Nanobody substitutions against a Pseudomonas DUF1652 domain-containing protein

Target, a DUF1652 domain-containing protein from an unclassified Pseudomonas: MFLSALELRNIIESSFLPKRCQCTLSPELSMTVKVYADSQTDNLDLFVTGIDASGLNGCREINELVAQLRTRQHQPHPMDFQPQPRMSKAL

Starting nanobody, numbered sequentially along the chain: QVQLQESGGGLVQPGGSLRLSCAASGFTFSKKAMRWYRQAPGEEREFVAFISDDGDLINYADSVKGRFTISRDNGKNTLYLQMNSLKPEDTAVYFCVAPLSYFSRSWGQGTQVTVSS

Backbone model:
Amino acid sequence: MFLSALELRNIIESSFLPKRCQCTLSPELSMTVKVYADSQTDNLDLFVTGIDASGLNGCREINELVAQLRTRQHQPHPMDFQPQPRMSKAL
Amino acid sequence: QVQLQESGGGLVQPGGSLRLSCAASGFTFSKKAMRWYRQAPGEEREFVAFISDDGDLINYADSVKGRFTISRDNGKNTLYLQMNSLKPEDTAVYFCVAPLSYFSRSWGQGTQVTVSS
């Protein structure tokens, strides 16, 4: 089963409803997932980069990934909280 | 333990060619997509090329399309990068990259490629 990048992103993002989720996919099939704590802030429940999407060829692999992301959402891994570049506001 | 060892780098004149190799061990190479990245001094690491586990899907960075060819030999657990028509801007350390899980990757030590008159 082949999925388009759009279909894959929609499935991942829908898996975290009702929380807002942003999923992006790079040309080298690296995926980033952000899950926001609520709709009114930019606080994150989950922020994972560098996910290997090259093997996401069917429902089984996608379900495995979603299950592992949900585990990390509820039991954050220390690497999920690595220092991030500071975001500067231009005001 | 996963090991990735690049080789084949060196000094070459503009317009020249090099073939990089990456010997892989410690994981099932034939079931993993592989990537080449490069890093010039003072720059961030840059995607170069991608090849799927069976070789049916291949992607390149725009800067190398038509000049570089990624390939693999699953019988020898080896990844290759043929680099033709080399330019000074291709000067960098080239890294072989393997995905170990959805959330982790292994990087080789890198091999230096220098394109200079």
């Amino acid at each position: 089963m082949f999925l388009s990048a759009l279909e894959l992103r929609n499935i991942i993002e829908s898996s975290f409803l009702p929380k807002r989720c942003q999923c992006t996919l790079s040309p080298e099939l690296s995926m980033t997932v952000k899950v926001y704590a609520d709709s009114q802030t930019d606080n994150l429940d989950l922020f994972v980069t560098g996910i290997d999407a090259s093997g996401l060829n069917g429902c089984r692999e996608i379900n495995e990934l979603v299950a592992q992301l949900r585990t990390r959402q509820h039991q954050p891994h220390p690497m999920d909280f690595q220092p991030q570049p500071r975001m500067s506001k231009a005001l | 333990q996963v090991q990735l060892q690049e080789s084949g780098g060196g000094l070459v004149q503009p317009g020249g060619s090099l073939r990089l190799s990456c010997a892989a061990s410690g994981f099932t190479f034939s079931k993993k997509a592989m990537r080449w990245y490069r890093q010039a001094p003072g720059e961030e690491r840059e995607f170069v090329a991608f090849i799927s586990d069976d070789g049916d899907l291949i992607n390149y960075a725009d800067s190398v399309k038509g000049r570089f060819t990624i390939s693999r030999d699953n019988g020898k657990n080896t990844l290759y990068l043929q680099m033709n028509s080399l330019k000074p801007e291709d000067t960098a350390v080239y890294f072989c990259v393997a995905p170990l899980s959805y959330f982790s990757r292994s990087w080789g030590q890198g091999t230096q490629v220098t394109v200079s008159s």

All structures and changes in binding described here are computed, not measured.

1. p.Leu57Met + p.Phe103Asp appears strongly detrimental to predicted binding, and no reliable pose emerges. In the starting design, CDR2 Leu57 only grazes target Leu29, while CDR3 Phe103 sits against target Val48, Ile51, Leu65, Gln68, Leu69 and Arg72. A carboxylate in this largely nonpolar pocket is the likelier cause, though neither substitution is tested alone.

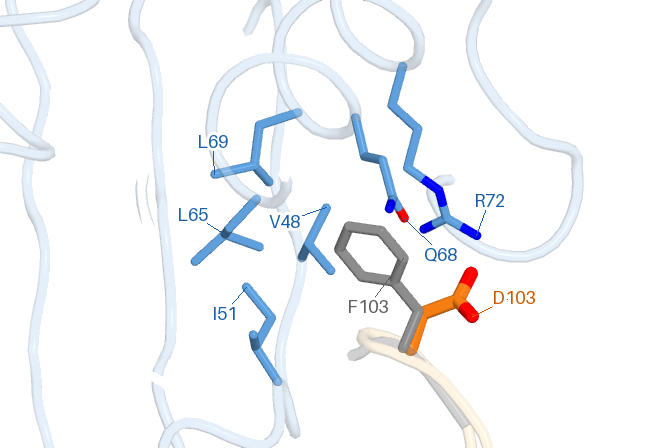
p.Phe103Asp among target Val48, Ile51, Leu65 and Leu69, with the old side chain gray, the new one orange and the target blue. Each close-up shows one of several predicted models, with close polar atoms joined by dashes; only those that persist from model to model count as bonds in the text.

2. For this binder, p.Leu57Tyr + p.Arg105Tyr is predicted to help binding. Tyr57 packs against target Leu29 and hydrogen-bonds to the Pro27 backbone. In CDR3, Arg105 bonds to target Ser30; Tyr105 instead bonds to the Gly50 and Asp52 backbone and contacts Asp52 and Phe81 through Pro83. Framework Arg45 also reaches target Pro83 through Pro85. Either tyrosine could account for the gain, and both enter the baseline.

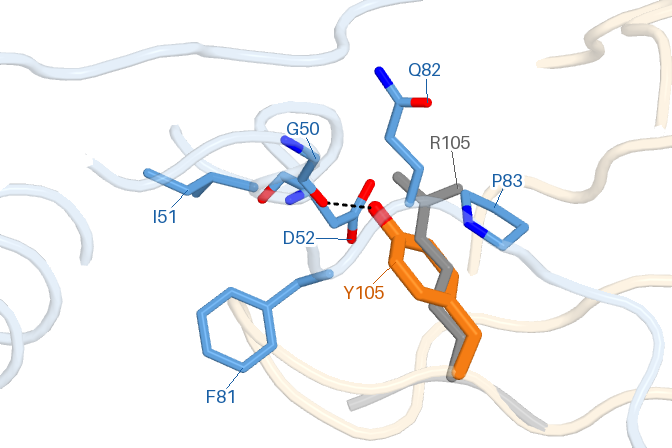
p.Arg105Tyr beside target Gly50, Asp52, Phe81 and Pro83.

3. Under p.Arg35Met + p.Tyr57Phe, the modelled affinity moves sharply downward, and the binder cannot be placed with confidence. In the baseline, CDR1 Arg35 forms a salt bridge with target Asp52 and hydrogen-bonds to the Glu28 and Leu29 backbone. Methionine can do neither, and Phe57 lacks the hydroxyl that reaches target Pro27, so both losses may matter.

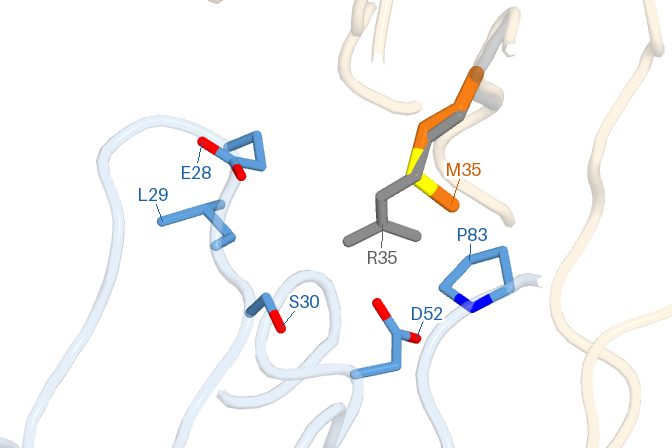
p.Arg35Met near target Glu28, Leu29 and Asp52.

4. It would seem that p.Arg35Leu + p.Asn59Leu leaves predicted affinity far lower, with no dependable pose. Leucine offers no charge or side-chain donor to replace those of binder Arg35. That probably outweighs changing CDR2 Asn59, which simply rests on target Pro27.

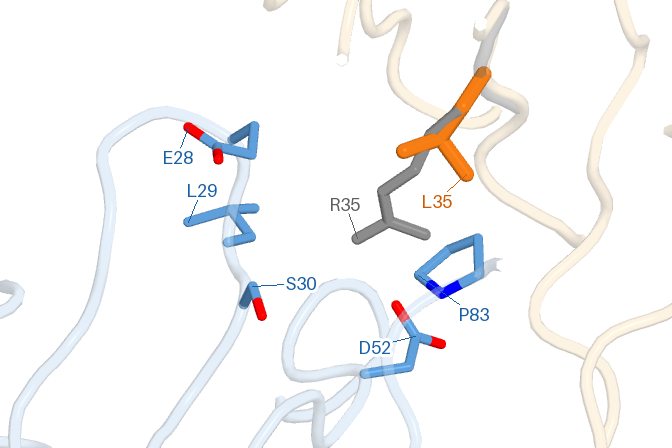
p.Arg35Leu facing target Glu28, Leu29 and Asp52.

5. p.Arg35Pro + p.Phe50Arg appears very detrimental to computed binding, leaving the pose unresolved. Proline removes the polar contacts of binder Arg35 and may distort its strand. Arginine also puts a charge where CDR2 Phe50 packs against target Glu28, Leu29 and Ser54. Either could be enough.

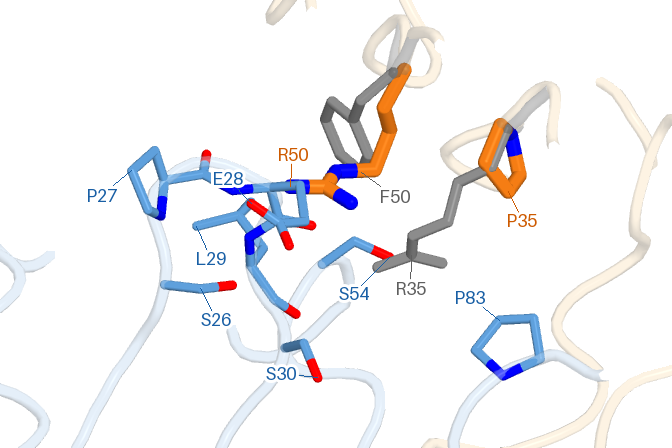
p.Arg35Pro + p.Phe50Arg near target Glu28, Leu29 and Ser54.

6. For this binder, p.Tyr102Ser + p.Phe103Val is expected to hinder binding severely, and no credible complex forms. CDR3 Tyr102 lies on target Leu56, Glu64 and Leu65, hydrogen-bonds to Glu64 and the Glu61 backbone, and pairs its own backbone with that of Asp52. Shrinking it together with binder Phe103 presumably leaves the target's helix face uncovered.

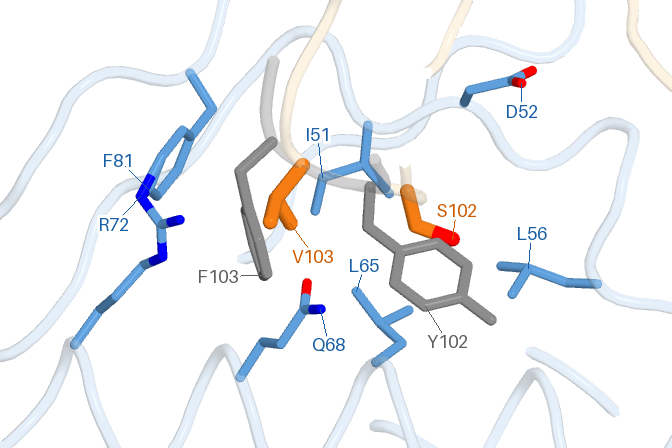
p.Tyr102Ser + p.Phe103Val with target Ile51, Leu56, Leu65 and Gln68.

7. Under p.Ser101Ala + p.Tyr105Val, predicted affinity falls steeply and the placement becomes uncertain. CDR3 Ser101 merely brushes target Asp52. Valine is the stronger suspect, since it lacks the reach and hydroxyl with which binder Tyr105 engages the target's Gly50 to Asp52 loop.

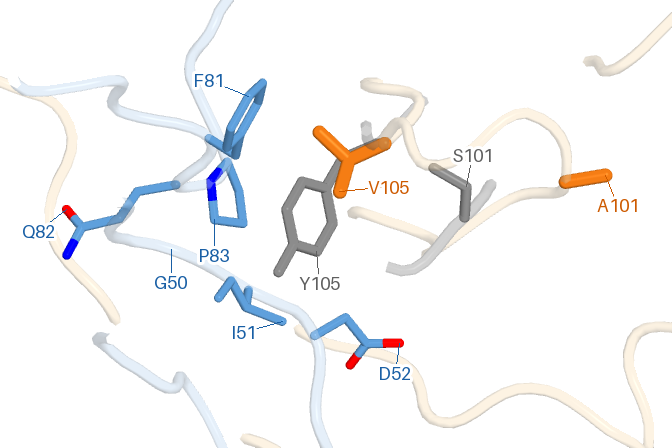
p.Ser101Ala + p.Tyr105Val beside target Gly50, Ile51 and Asp52.

8. It would seem that p.Tyr102Phe leaves modelled affinity higher. Phe102 gives up the hydrogen bonds to target Glu61 and Glu64, keeps the Asp52 backbone pairing and the other packing, and adds Gln68. The pose shifts: binder Tyr105 settles on target Gly50, while binder Arg45 loses its Pro83 bond and Gln84 contact, and binder Phe103 leaves Phe81. The hydroxyl's bonds may not repay the cost of burying it. Phe102 joins the baseline.

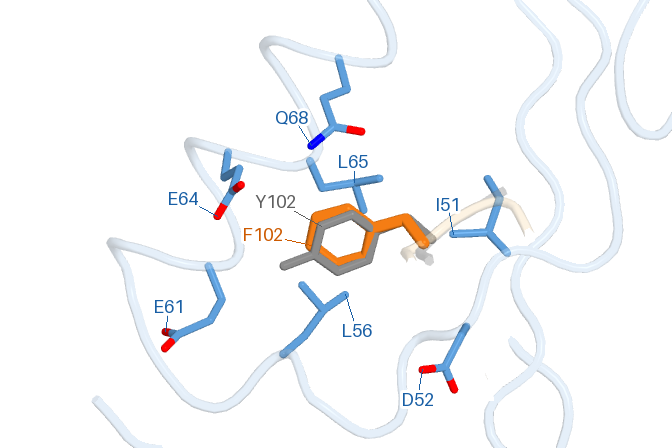
p.Tyr102Phe among target Leu56, Glu61, Glu64, Leu65 and Gln68.

9. p.Tyr105Trp appears detrimental to predicted binding. Trp105 keeps the hydrogen bond to the target's Gly50 backbone and the packing on Asp52, but loses the Asp52 backbone bond and the Gly50 packing. Binder Asn59 also leaves target Pro27. An indole NH can donate a hydrogen bond but not accept one, so tyrosine's hydroxyl may suit this loop better.

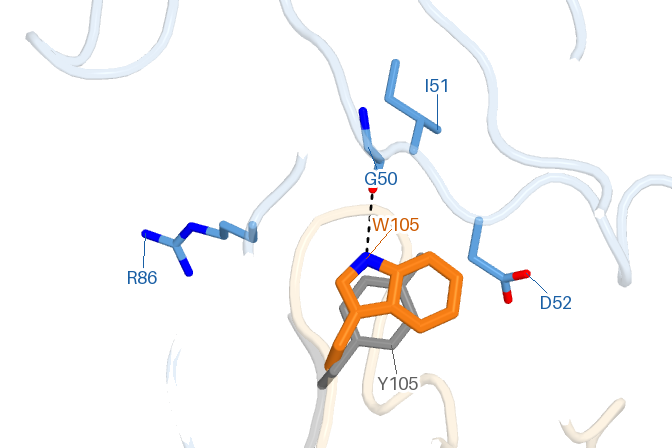
p.Tyr105Trp against target Gly50, Ile51 and Asp52.

10. For this binder, p.Ala33Val is predicted to hinder binding greatly, with no trustworthy pose. CDR1 Ala33 is only just in contact with target Ser54, which does not explain so large an effect. There may be no room for a branched side chain.

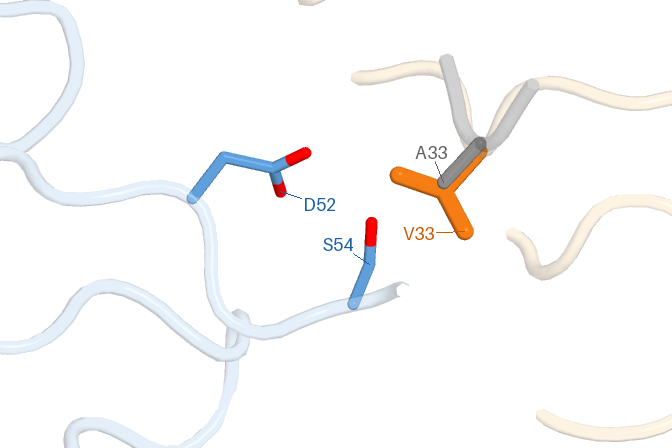
p.Ala33Val near target Asp52 and Ser54.

11. Under p.Ser101Asn, the computed affinity hardly moves. Like serine, binder Asn101 only skims target Asp52, suggesting that this side chain contributes little directly. The baseline keeps Ser101.

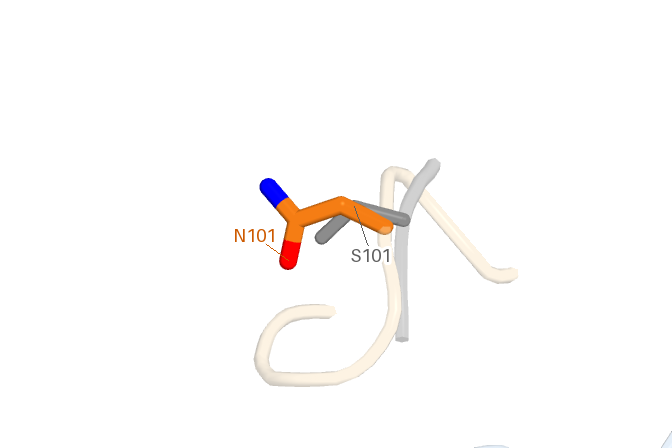
p.Ser101Asn, with no target residue close enough to be drawn.

12. It would seem that p.Arg35Tyr + p.Phe103Gly leaves predicted affinity much lower, and the mutant finds no convincing position. Tyrosine cannot form the salt bridge to target Asp52, and glycine has nothing to put in the pocket around target Ile51 and Leu65. The two effects cannot be separated.

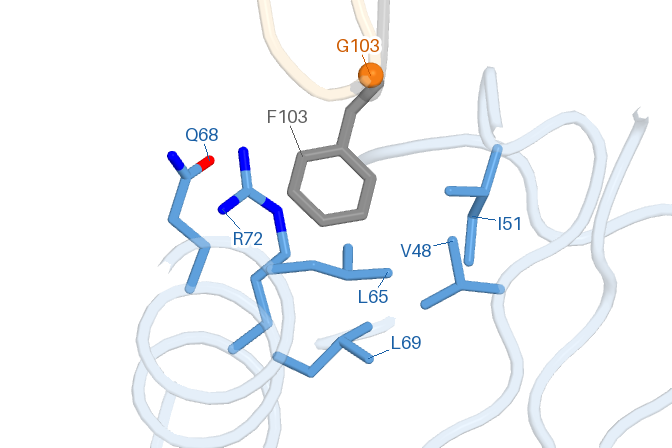
p.Phe103Gly amid target Val48, Ile51, Leu65 and Leu69.

13. p.Phe102Trp + p.Phe103Gln appears highly detrimental to modelled binding, again without a reliable pose. Tryptophan may crowd the site at target Leu56 and Leu65, while glutamine brings a polar amide to the neighboring pocket. This mutant does not show whether Trp102 alone is tolerated.

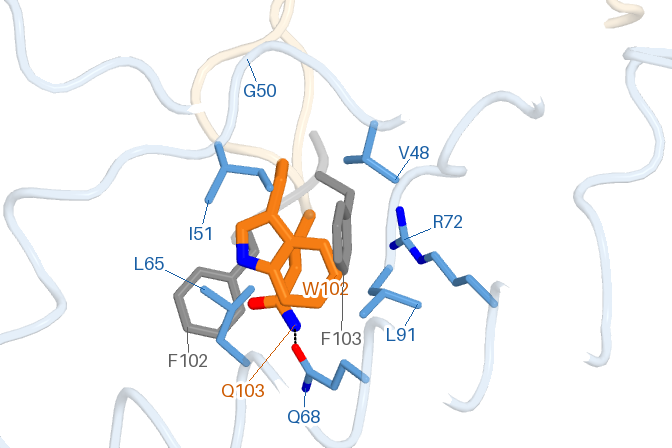
p.Phe102Trp + p.Phe103Gln near target Val48, Ile51, Leu65 and Gln68.

14. For this binder, p.Asn59Tyr + p.Ser101Asp is expected to help binding. Tyr59 extends the packing from target Pro27 to Glu28, although binder Tyr57 comes off Leu29. Asp101, like serine, scarcely meets target Asp52. The contacts point to the larger ring as the source of the gain, without isolating it. Both substitutions pass into the baseline.

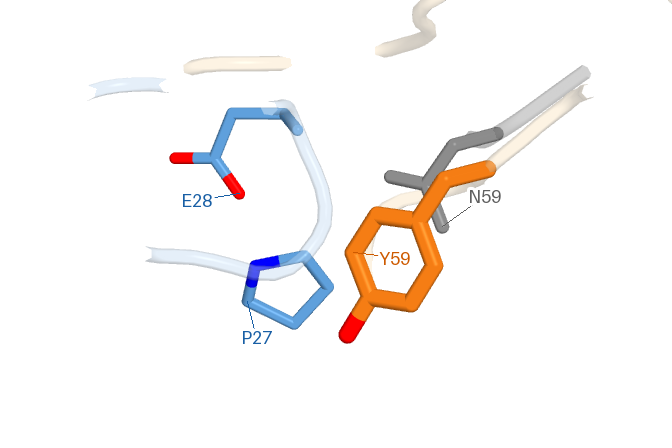
p.Asn59Tyr over target Pro27 and Glu28.

15. Under p.Phe102Ser, predicted affinity drops a long way, and the pose shifts. Ser102 retains the backbone pairing with target Asp52 but loses the packing on Leu56, Glu64, Leu65 and Gln68. Made alone, this substitution indicates that the backbone bond cannot compensate for the missing ring.

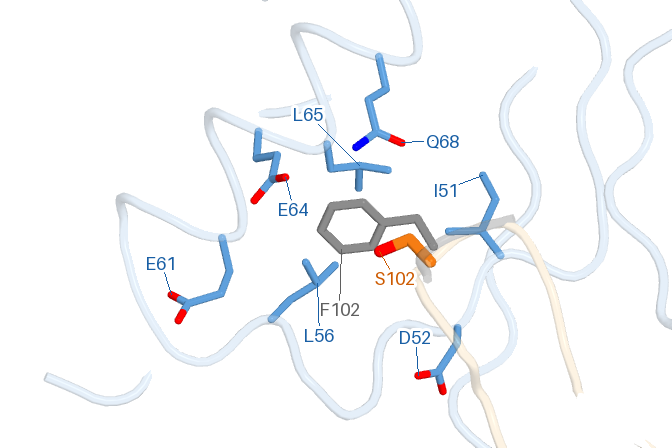
p.Phe102Ser facing target Asp52, Leu56, Glu64, Leu65 and Gln68.

16. It would seem that p.Tyr59His leaves computed affinity lower. His59 keeps target Pro27 but loses Glu28, as the smaller asparagine also misses it. Elsewhere, binder Phe102 loses target Gln68 and binder Tyr105 its packing on Gly50. New contacts from binder Tyr37 and Tyr105 to target Pro83, and from binder Phe103 to Phe81, apparently do not compensate.

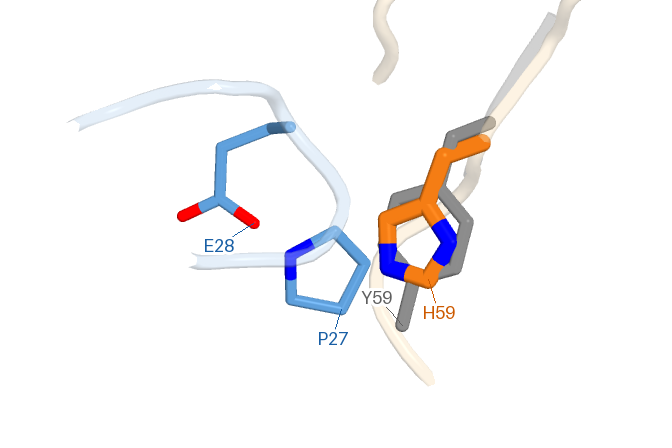
p.Tyr59His beside target Pro27 and Glu28.

17. p.Phe102Tyr appears detrimental to predicted binding. The hydrogen bonds to target Glu61 and Glu64 return, the Gln68 packing goes, and the pose shifts, bringing binder Arg45 against target Pro83. This mirrors mutant 8 in a new background and supports a preference for the unsubstituted ring.

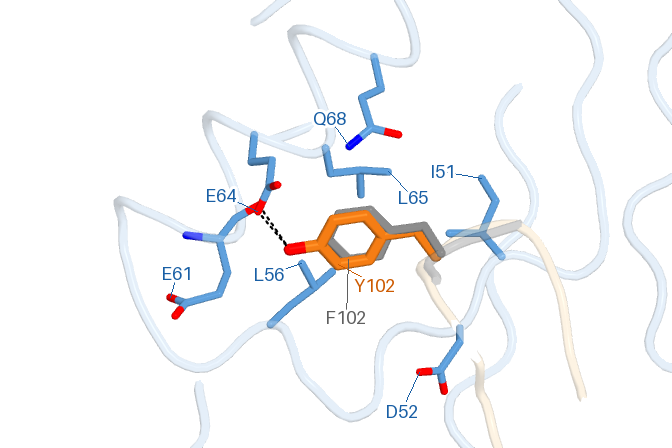
p.Phe102Tyr among target Leu56, Glu61, Glu64 and Gln68.

18. For this binder, p.Ala33Tyr + p.Phe50His is predicted to hinder binding heavily, and the pose is left undetermined. Tyr33 adds bulk near target Ser54, where even valine is poorly tolerated. His50 also offers target Glu28, Leu29 and Ser54 a smaller, more polar ring. Crowding at binder position 33 could suffice, so the cost of histidine is unknown.

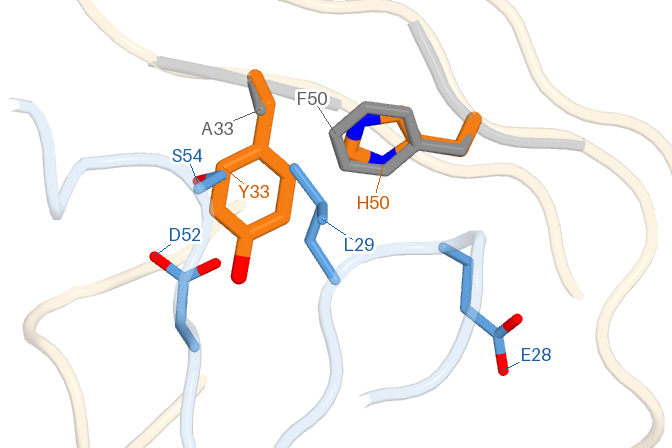
p.Ala33Tyr + p.Phe50His near target Glu28, Leu29, Asp52 and Ser54.

The best design is mutant 14, which carries p.Leu57Tyr + p.Asn59Tyr + p.Ser101Asp + p.Tyr102Phe + p.Arg105Tyr relative to the start. It is predicted to bind far better than the starting nanobody, with a confidently modelled interface.

Final sequence: QVQLQESGGGLVQPGGSLRLSCAASGFTFSKKAMRWYRQAPGEEREFVAFISDDGDYIYYADSVKGRFTISRDNGKNTLYLQMNSLKPEDTAVYFCVAPLDFFSYSWGQGTQVTVSS

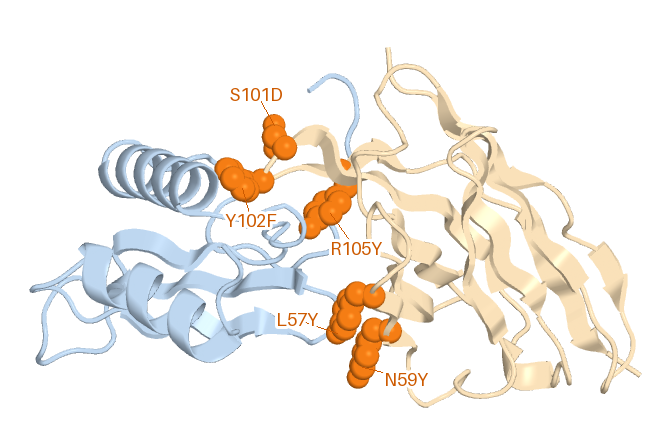
The final complex, with the target pale blue, the binder pale orange and the side chains that differ from the start as orange spheres.

The predictions favor a pair of phenylalanines in CDR3: Phe102 on target Leu56, Glu64, Leu65 and Gln68, and Phe103 in the pocket lined by target Val48, Ile51, Leu65 and Leu69. Target Asp52 is the polar center, engaged by the binder's Arg35 salt bridge, Phe102 backbone and Tyr105 hydroxyl. Around target Pro27 to Leu29, the favored CDR2 is aromatic, with Phe50, Tyr57 and Tyr59. In the final model, target Pro85 to Ser88 also meets framework Arg45 and Trp107 and the CDR3 backbone.

Binder position 33 is best kept as alanine, while position 101 accommodates serine, asparagine or aspartate. Single substitutions argue against Val33, His59, Ser102, Tyr102 and Trp105. Every mutant that replaces Arg35, Phe50 or Phe103 is predicted to bind far worse, though always with a second substitution present, so the case for keeping them also rests on their modelled contacts.